# Minibinder variants against a bacterial cupin domain-containing protein

Target, a bacterial cupin domain-containing protein: MNPEQPWIQIAPGIRRQTITTGATMYQMRAQLDAGGLLPEHQHPQDQITHVIKGRVRMMVNGEPRELSAGESLYLPGNTPHGAQAIEDTSVIDTFSPPRADYLAADAEAHRTAPPAPAG

Starting binder: MTKEERAALRKRLKKKIEWYDAKVALAPKFFAFLKELLENGADKEDVKAMADHYINSAKKAKRLAKEAKEELKQ

A model of the two together, with the target as the first chain:
């Protein structure tokens, strides 16, 4: 059973929602309001970001790369990156291995997180 | 450096400046977001760590923006 997972805000105007996970991979939705900015971070997982709608500026190793709807970007593990939405943007992010930290945050969110914004 | 390479460098620098300036300008929204997290029951130590991380990142962005703007003048 795949119950609907909580939406978790990770920065102003930016939220994520787990879609599914398995032994080797994890997938989530992310929604970014126009102007929303996720400061640079990194993680050991490989990541693919695919833009469903909108336009996002990815800062990868300090260098700008813009993605529009239908485009993808592969980020090898431990690559510093951040994102700024140029317009309202939705993406699917896929990680390997799984984001255990995000799964733990999902479990914690049932107890303490603010409610997801209405639609 | 060729004319094309110089033009590409300048375009890249301008995008970096936009990113750094936007990160610094995010401060009011970012702290309002942290306040909402606290009001909704988020752990105080977690929110403090987020604030500290953002402050350090914004200080670095301010410095890097200044450096990129100086490089753009050359």
């Amino acid at each position: 059973m795949n119950p609907e997972q909580p939406w978790i805000q990770i920065a102003p105007g930016i939220r994520r929602q787990t879609i599914t996970t398995g032994a080797t991979m994890y997938q989530m939705r992310a929604q970014l309001d126009a102007g929303g900015l996720l400061p640079e971070h990194q993680h050991p997982q490989d990541q693919i970001t695919h833009v469903i709608k909108g336009r996002v500026r990815m800062m990868v190793n300090g260098e700008p790369r813009e993605l529009s709807a239908g485009e993808s970007l592969y980020l090898p593990g431990n690559t510093p990156h951040g994102a700024q939405a140029i317009e309202d943007t939705s993406v699917i992010d896929t990680f390997s291995p799984p984001r255990a930290d995000y799964l733990a945050a999902d479990a914690e969110a049932h107890r303490t997180a603010p409610p997801a914004p209405a639609g | 450096m060729t004319k094309e390479e110089r033009a590409a460098l300048r375009k890249r620098l301008k995008k970096k400046i936009e990113w750094y300036d936007a990160k610094v300008a995010l401060a009011p929204k970012f702290f309002a977001f942290l306040k909402e997290l606290l009001e909704n029951g988020a752990d105080k130590e977690d929110v403090k760590a987020m604030a500290d991380h953002y402050i350090n990142s914004a200080k670095k962005a301010k410095r890097l923006a200044k450096e990129a703007k100086e490089e753009l003048k050359q």

All structures and outcomes described here were predicted by computation at the binding interface, and none was measured.

## The target-facing side of helix 1

Step 1 made the changes A22->K + N40->E in the starting binder and was predicted to destabilize the complex severely. Binder A22 had only grazed target L37 and Q84, and binder N40 had no persistent contact. The variant could not be placed reliably on the target. A long, charged lysine may fit poorly beside target L37, but neither change was tested alone.

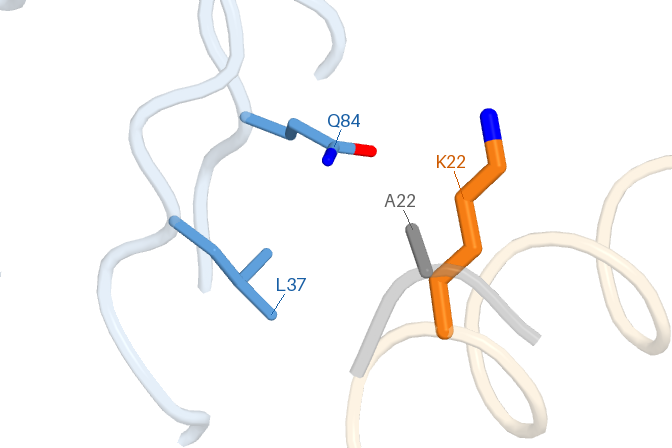
A22->K near target L37 and Q84, with the old side chain gray, the new one orange and target residues blue. Throughout, dashed lines are the polar contacts of just the one model drawn; the discussion ignores those that don't recur across predictions.

With W19->Y in step 2, the modelled interface improved, and this variant became the incumbent. The tryptophan had rested against target L37, M59, G82, A83 and Q84. Tyrosine kept most of that packing, reached target E40 and formed hydrogen bonds to the backbone of target L38 and E40. Binder K23 and Y54 also gained contact with target P39. The site probably suits a ring that covers nonpolar surface while offering a hydroxyl to exposed backbone.

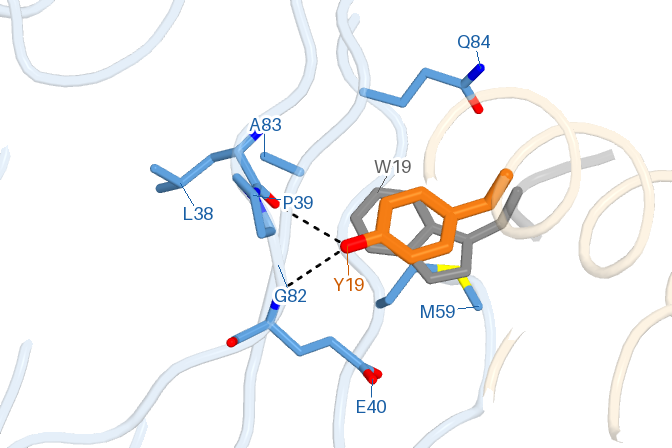
W19->Y among target L38, P39, E40, M59 and G82 to Q84.

Step 3, Y19->R, was expected to hurt greatly. No dependable binding arrangement emerged. Arginine can donate hydrogen bonds, but its flexible, charged side chain was probably a poor substitute for a ring lying against target L37 and M59.

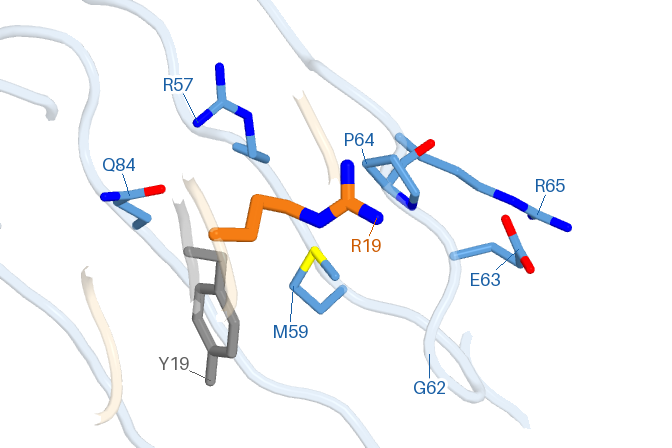
Y19->R, overlaid on the incumbent's pose, near target R57, M59, E63 and Q84.

In step 4, F33->D was predicted to destabilize the complex strongly. Binder F33 had covered target Q9, I10, A11 and P12, where a strand runs into a loop, and the variant's placement was uncertain. A short, charged aspartate would cover little of this surface and is costly to shield from water.

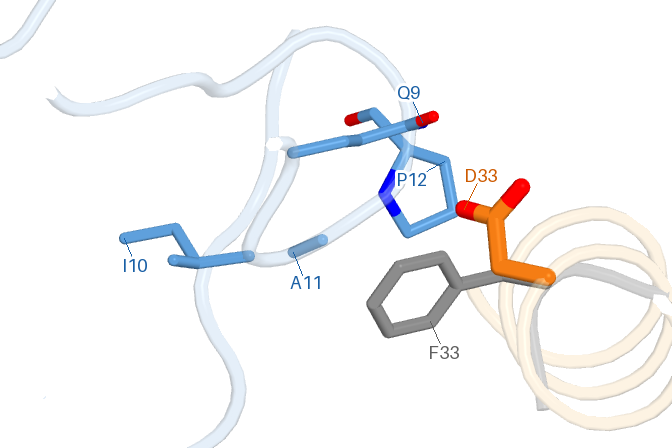
F33->D, overlaid on the incumbent's pose, beside target Q9 to P12.

## Both helices around target L37 to E40

The modelled interface deteriorated in step 5 with L26->F + H53->I. Phenylalanine touched the same target residues as leucine, P12 and L37. On helix 2, isoleucine gave up the histidine's hydrogen bond to the target E40 backbone and made no lasting contact. Binder Y19 also lost its bond to that backbone, K15 its salt bridge with target E66, and K23 its contact with target P39, although binder E18 gained packing against target R57. The lost polar contacts may explain the result, but the changes were not separated.

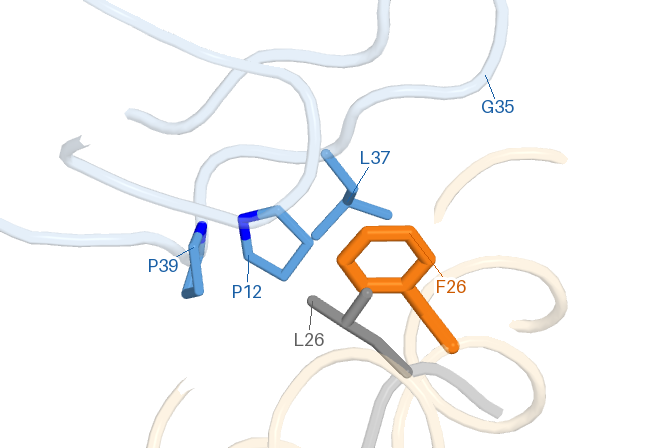
L26->F near target P12, G35, L37 and P39.

Step 6 introduced Y54->K on helix 2, a change expected to hurt badly. The tyrosine had lain against target P39, and the lysine variant had no reliable pose. Aromatic rings stack well on proline, an interaction that lysine probably could not replace.

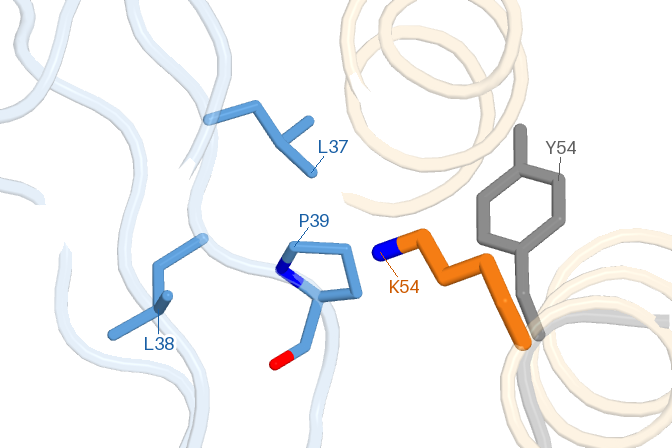
Y54->K, overlaid on the incumbent's pose, beside target L37, L38 and P39.

For L26->R + H53->N in step 7, a large destabilization was predicted. The pair replaced both the leucine against target P12 and L37 and the histidine bonded to the target E40 backbone, leaving no trustworthy pose. Charge on a nonpolar patch is a plausible cause, though the shorter asparagine may have contributed.

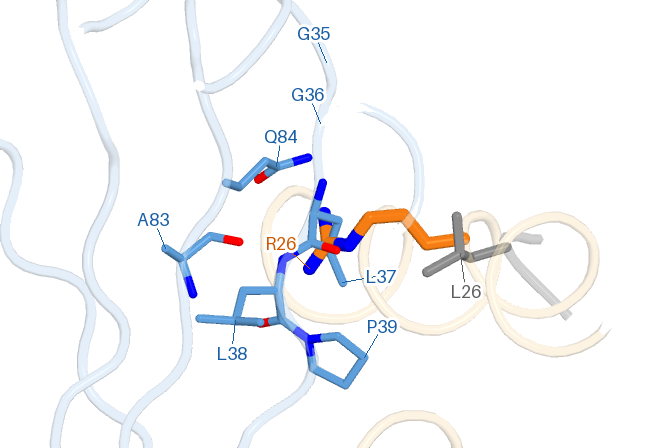
L26->R, overlaid on the incumbent's pose, near target G35 to P39, A83 and Q84.

Step 8, K23->R, was predicted to stabilize the complex substantially and was carried forward. Like lysine, arginine lay against target L37 and P39. Elsewhere, binder E18 gained packing against target R57, while binder K16 lost contact with target P64. The flat guanidinium group may cover the patch better, but the contacts do not explain so large a gain.

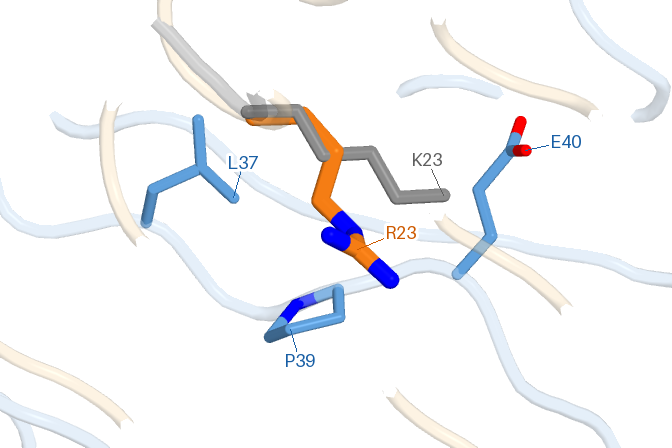
K23->R beside target L37, P39 and E40.

## The middle and far end of helix 1

When step 9 restored tryptophan with Y19->W, the modelled interface deteriorated sharply. The larger ring retained most of the packing but lost contact with target E40 and the hydrogen bonds to the target L38 and E40 backbone. Binder K15 also lost its contacts with target R57 and E66, including the salt bridge. Together with step 2, this suggested that the tyrosine hydroxyl mattered more than extra ring area.

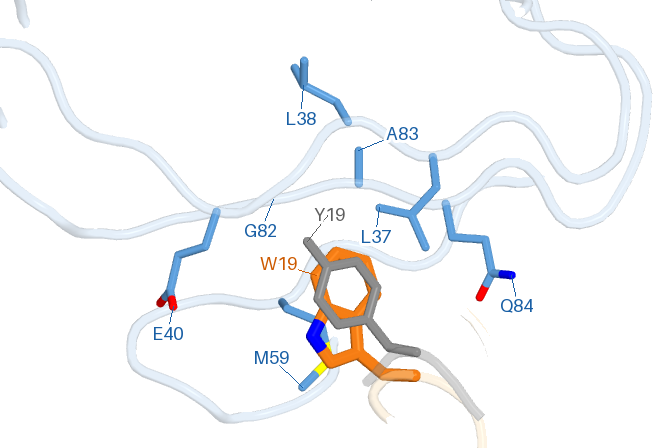
Y19->W among target L37, L38, E40, M59 and G82 to Q84.

Step 10 combined Y20->H + F30->Y and was expected to hurt severely. Binder Y20 had hydrogen-bonded to target E40 and leaned against both it and target M59, while binder F30 had met target P12. The variant could not be positioned with confidence. Histidine may be too short to reproduce the tyrosine's contacts, but this step alone could not distinguish the two changes.

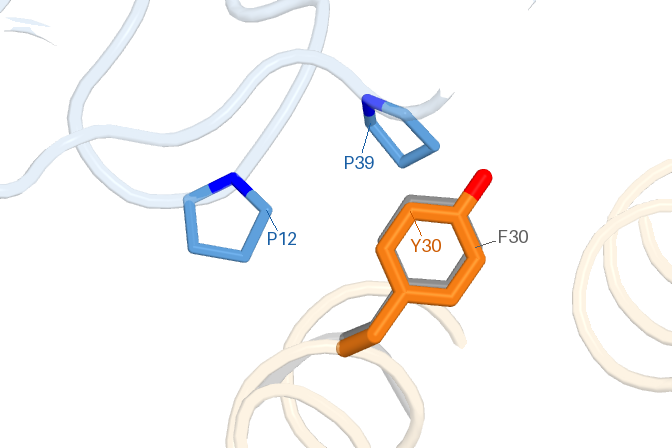
F30->Y near target P12 and P39.

In step 11, the binder change L38->Y was predicted to destabilize the complex. Neither side chain made sustained contact with the target, so the contacts offer no explanation.

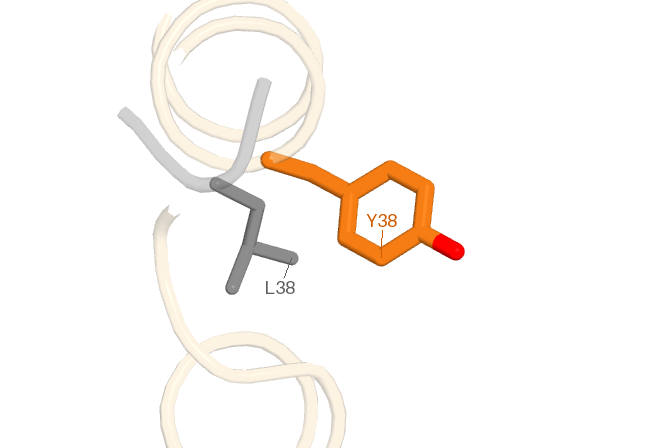
Binder L38->Y, with no target residue close enough to be drawn.

Y19->M, in step 12, made the modelled interface deteriorate greatly. No reliable pose remained. Methionine is hydrophobic but has neither a ring nor a hydroxyl for the target L38 and E40 backbone, suggesting that nonpolar character alone was insufficient here.

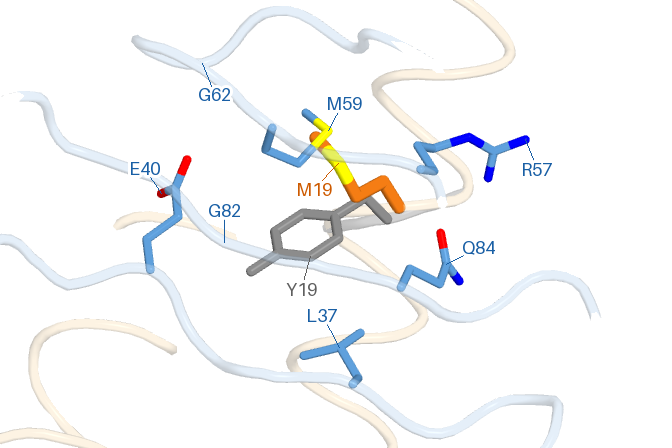
Y19->M, overlaid on the incumbent's pose, near target L37, E40, M59, G82 and Q84.

## Contacts with the target's loops and neighbouring strands

Step 13, K16->Q + R23->Y, left the modelled interface about as favorable as before, and the incumbent stayed. Glutamine traded the salt bridge with target E63 for a hydrogen bond to the target G62 backbone and contact with target P64. Binder Y23 kept the packing against target L37 and P39, extended it to E40 and bonded to that residue's backbone, while binder Y19 lost its hold on E40. A salt bridge formed between binder K60 and target E40 as the one between binder K15 and target E66 disappeared. These gains and losses may have cancelled.

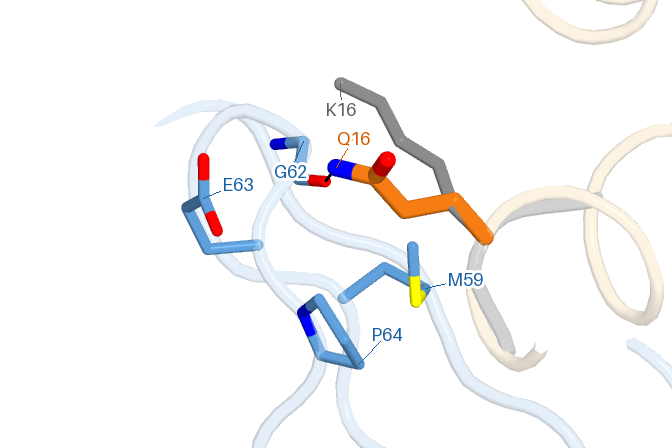
K16->Q near target M59, G62, E63 and P64.

The pair R23->L + F30->Y in step 14 was expected to help, and both changes entered the incumbent. The partners were unchanged: target L37 and P39 for binder position 23, and target P12 for position 30. Leucine plausibly suits its nonpolar neighbours, but neither change can be credited alone. The tolerance of Y30 here pointed to Y20->H as the likelier liability in step 10.

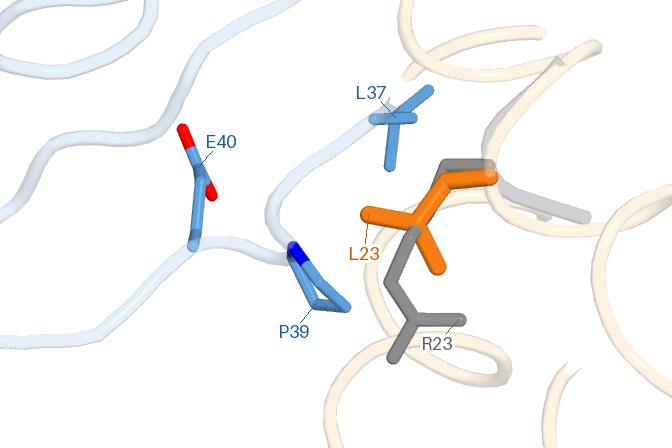
R23->L beside target L37, P39 and E40.

Step 15 applied Y19->W + H53->E and was predicted to destabilize the complex. Tryptophan gained contact with target P39 but again lacked the bonds to the target L38 and E40 backbone. Glutamate lost the histidine's backbone bond and only brushed target E40 and H41, possibly because like charges repelled. Binder Y20 also lost its contacts with target E40 and M59. Either change could have loosened the grip on this loop.

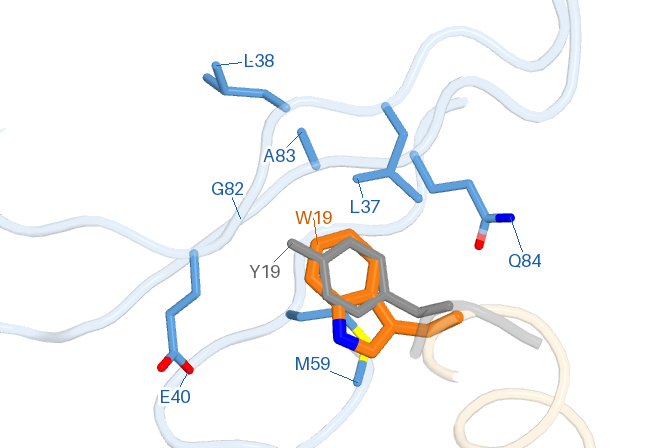
Y19->W with target L37, L38, E40, M59 and G82 to Q84.

With E18->D + Y19->R in step 16, the modelled interface deteriorated drastically. Binder E18 had formed a salt bridge with target R57, next to the packing and backbone bonds of Y19, and the variant had no dependable placement. Aspartate may be too short for that bridge, but step 3 suggested that the arginine alone could account for the outcome.

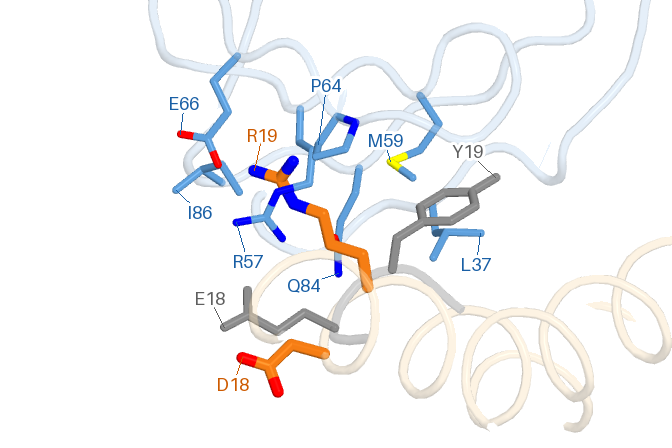
E18->D + Y19->R, overlaid on the incumbent's pose, near target L37, R57, M59, E66 and Q84.

## The interface as a whole

The best design came from step 14 and differed from the start by W19->Y + K23->L + F30->Y. Its interface was modelled with confidence, and the complex was predicted to be far more stable than the starting one.

Best binder: MTKEERAALRKRLKKKIEYYDALVALAPKYFAFLKELLENGADKEDVKAMADHYINSAKKAKRLAKEAKEELKQ

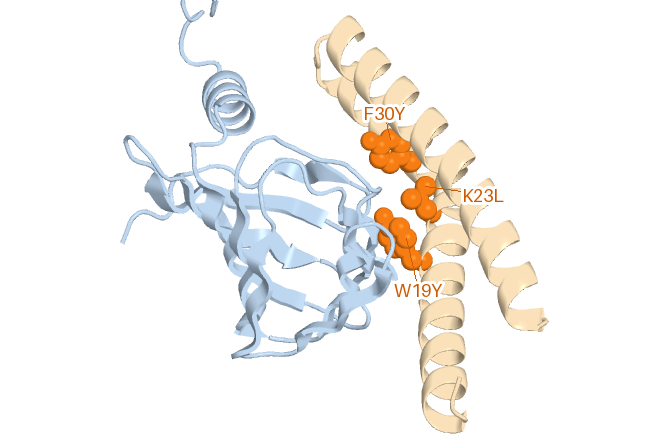
The whole final complex, with the target pale blue, the binder pale orange and side chains that differ from the start as orange spheres.

The predictions favored tyrosine at binder position 19, covering target L37, M59 and G82 to Q84 while bonding to the target L38 and E40 backbone. Tryptophan, methionine and arginine all fared worse. At binder position 23, they favored a side chain able to cover target L37 and P39: arginine outranked lysine, and leucine paired with Y30 did better still. Aromatic residues were preferred to the charged alternatives tried at binder position 33, against target Q9 to P12, and position 54, near target P39.

With less direct evidence, the predictions also favored keeping binder Y20 and H53 as hydrogen-bond partners for target E40, a small residue at position 22 and leucine at position 26. Binder K15, K16 and E18 complemented target E66, E63 and R57, respectively, although the K16 salt bridge appeared replaceable. The predictions chiefly disfavored replacing nonpolar or aromatic contacts with charged side chains and giving up hydrogen bonds to the target backbone around E40.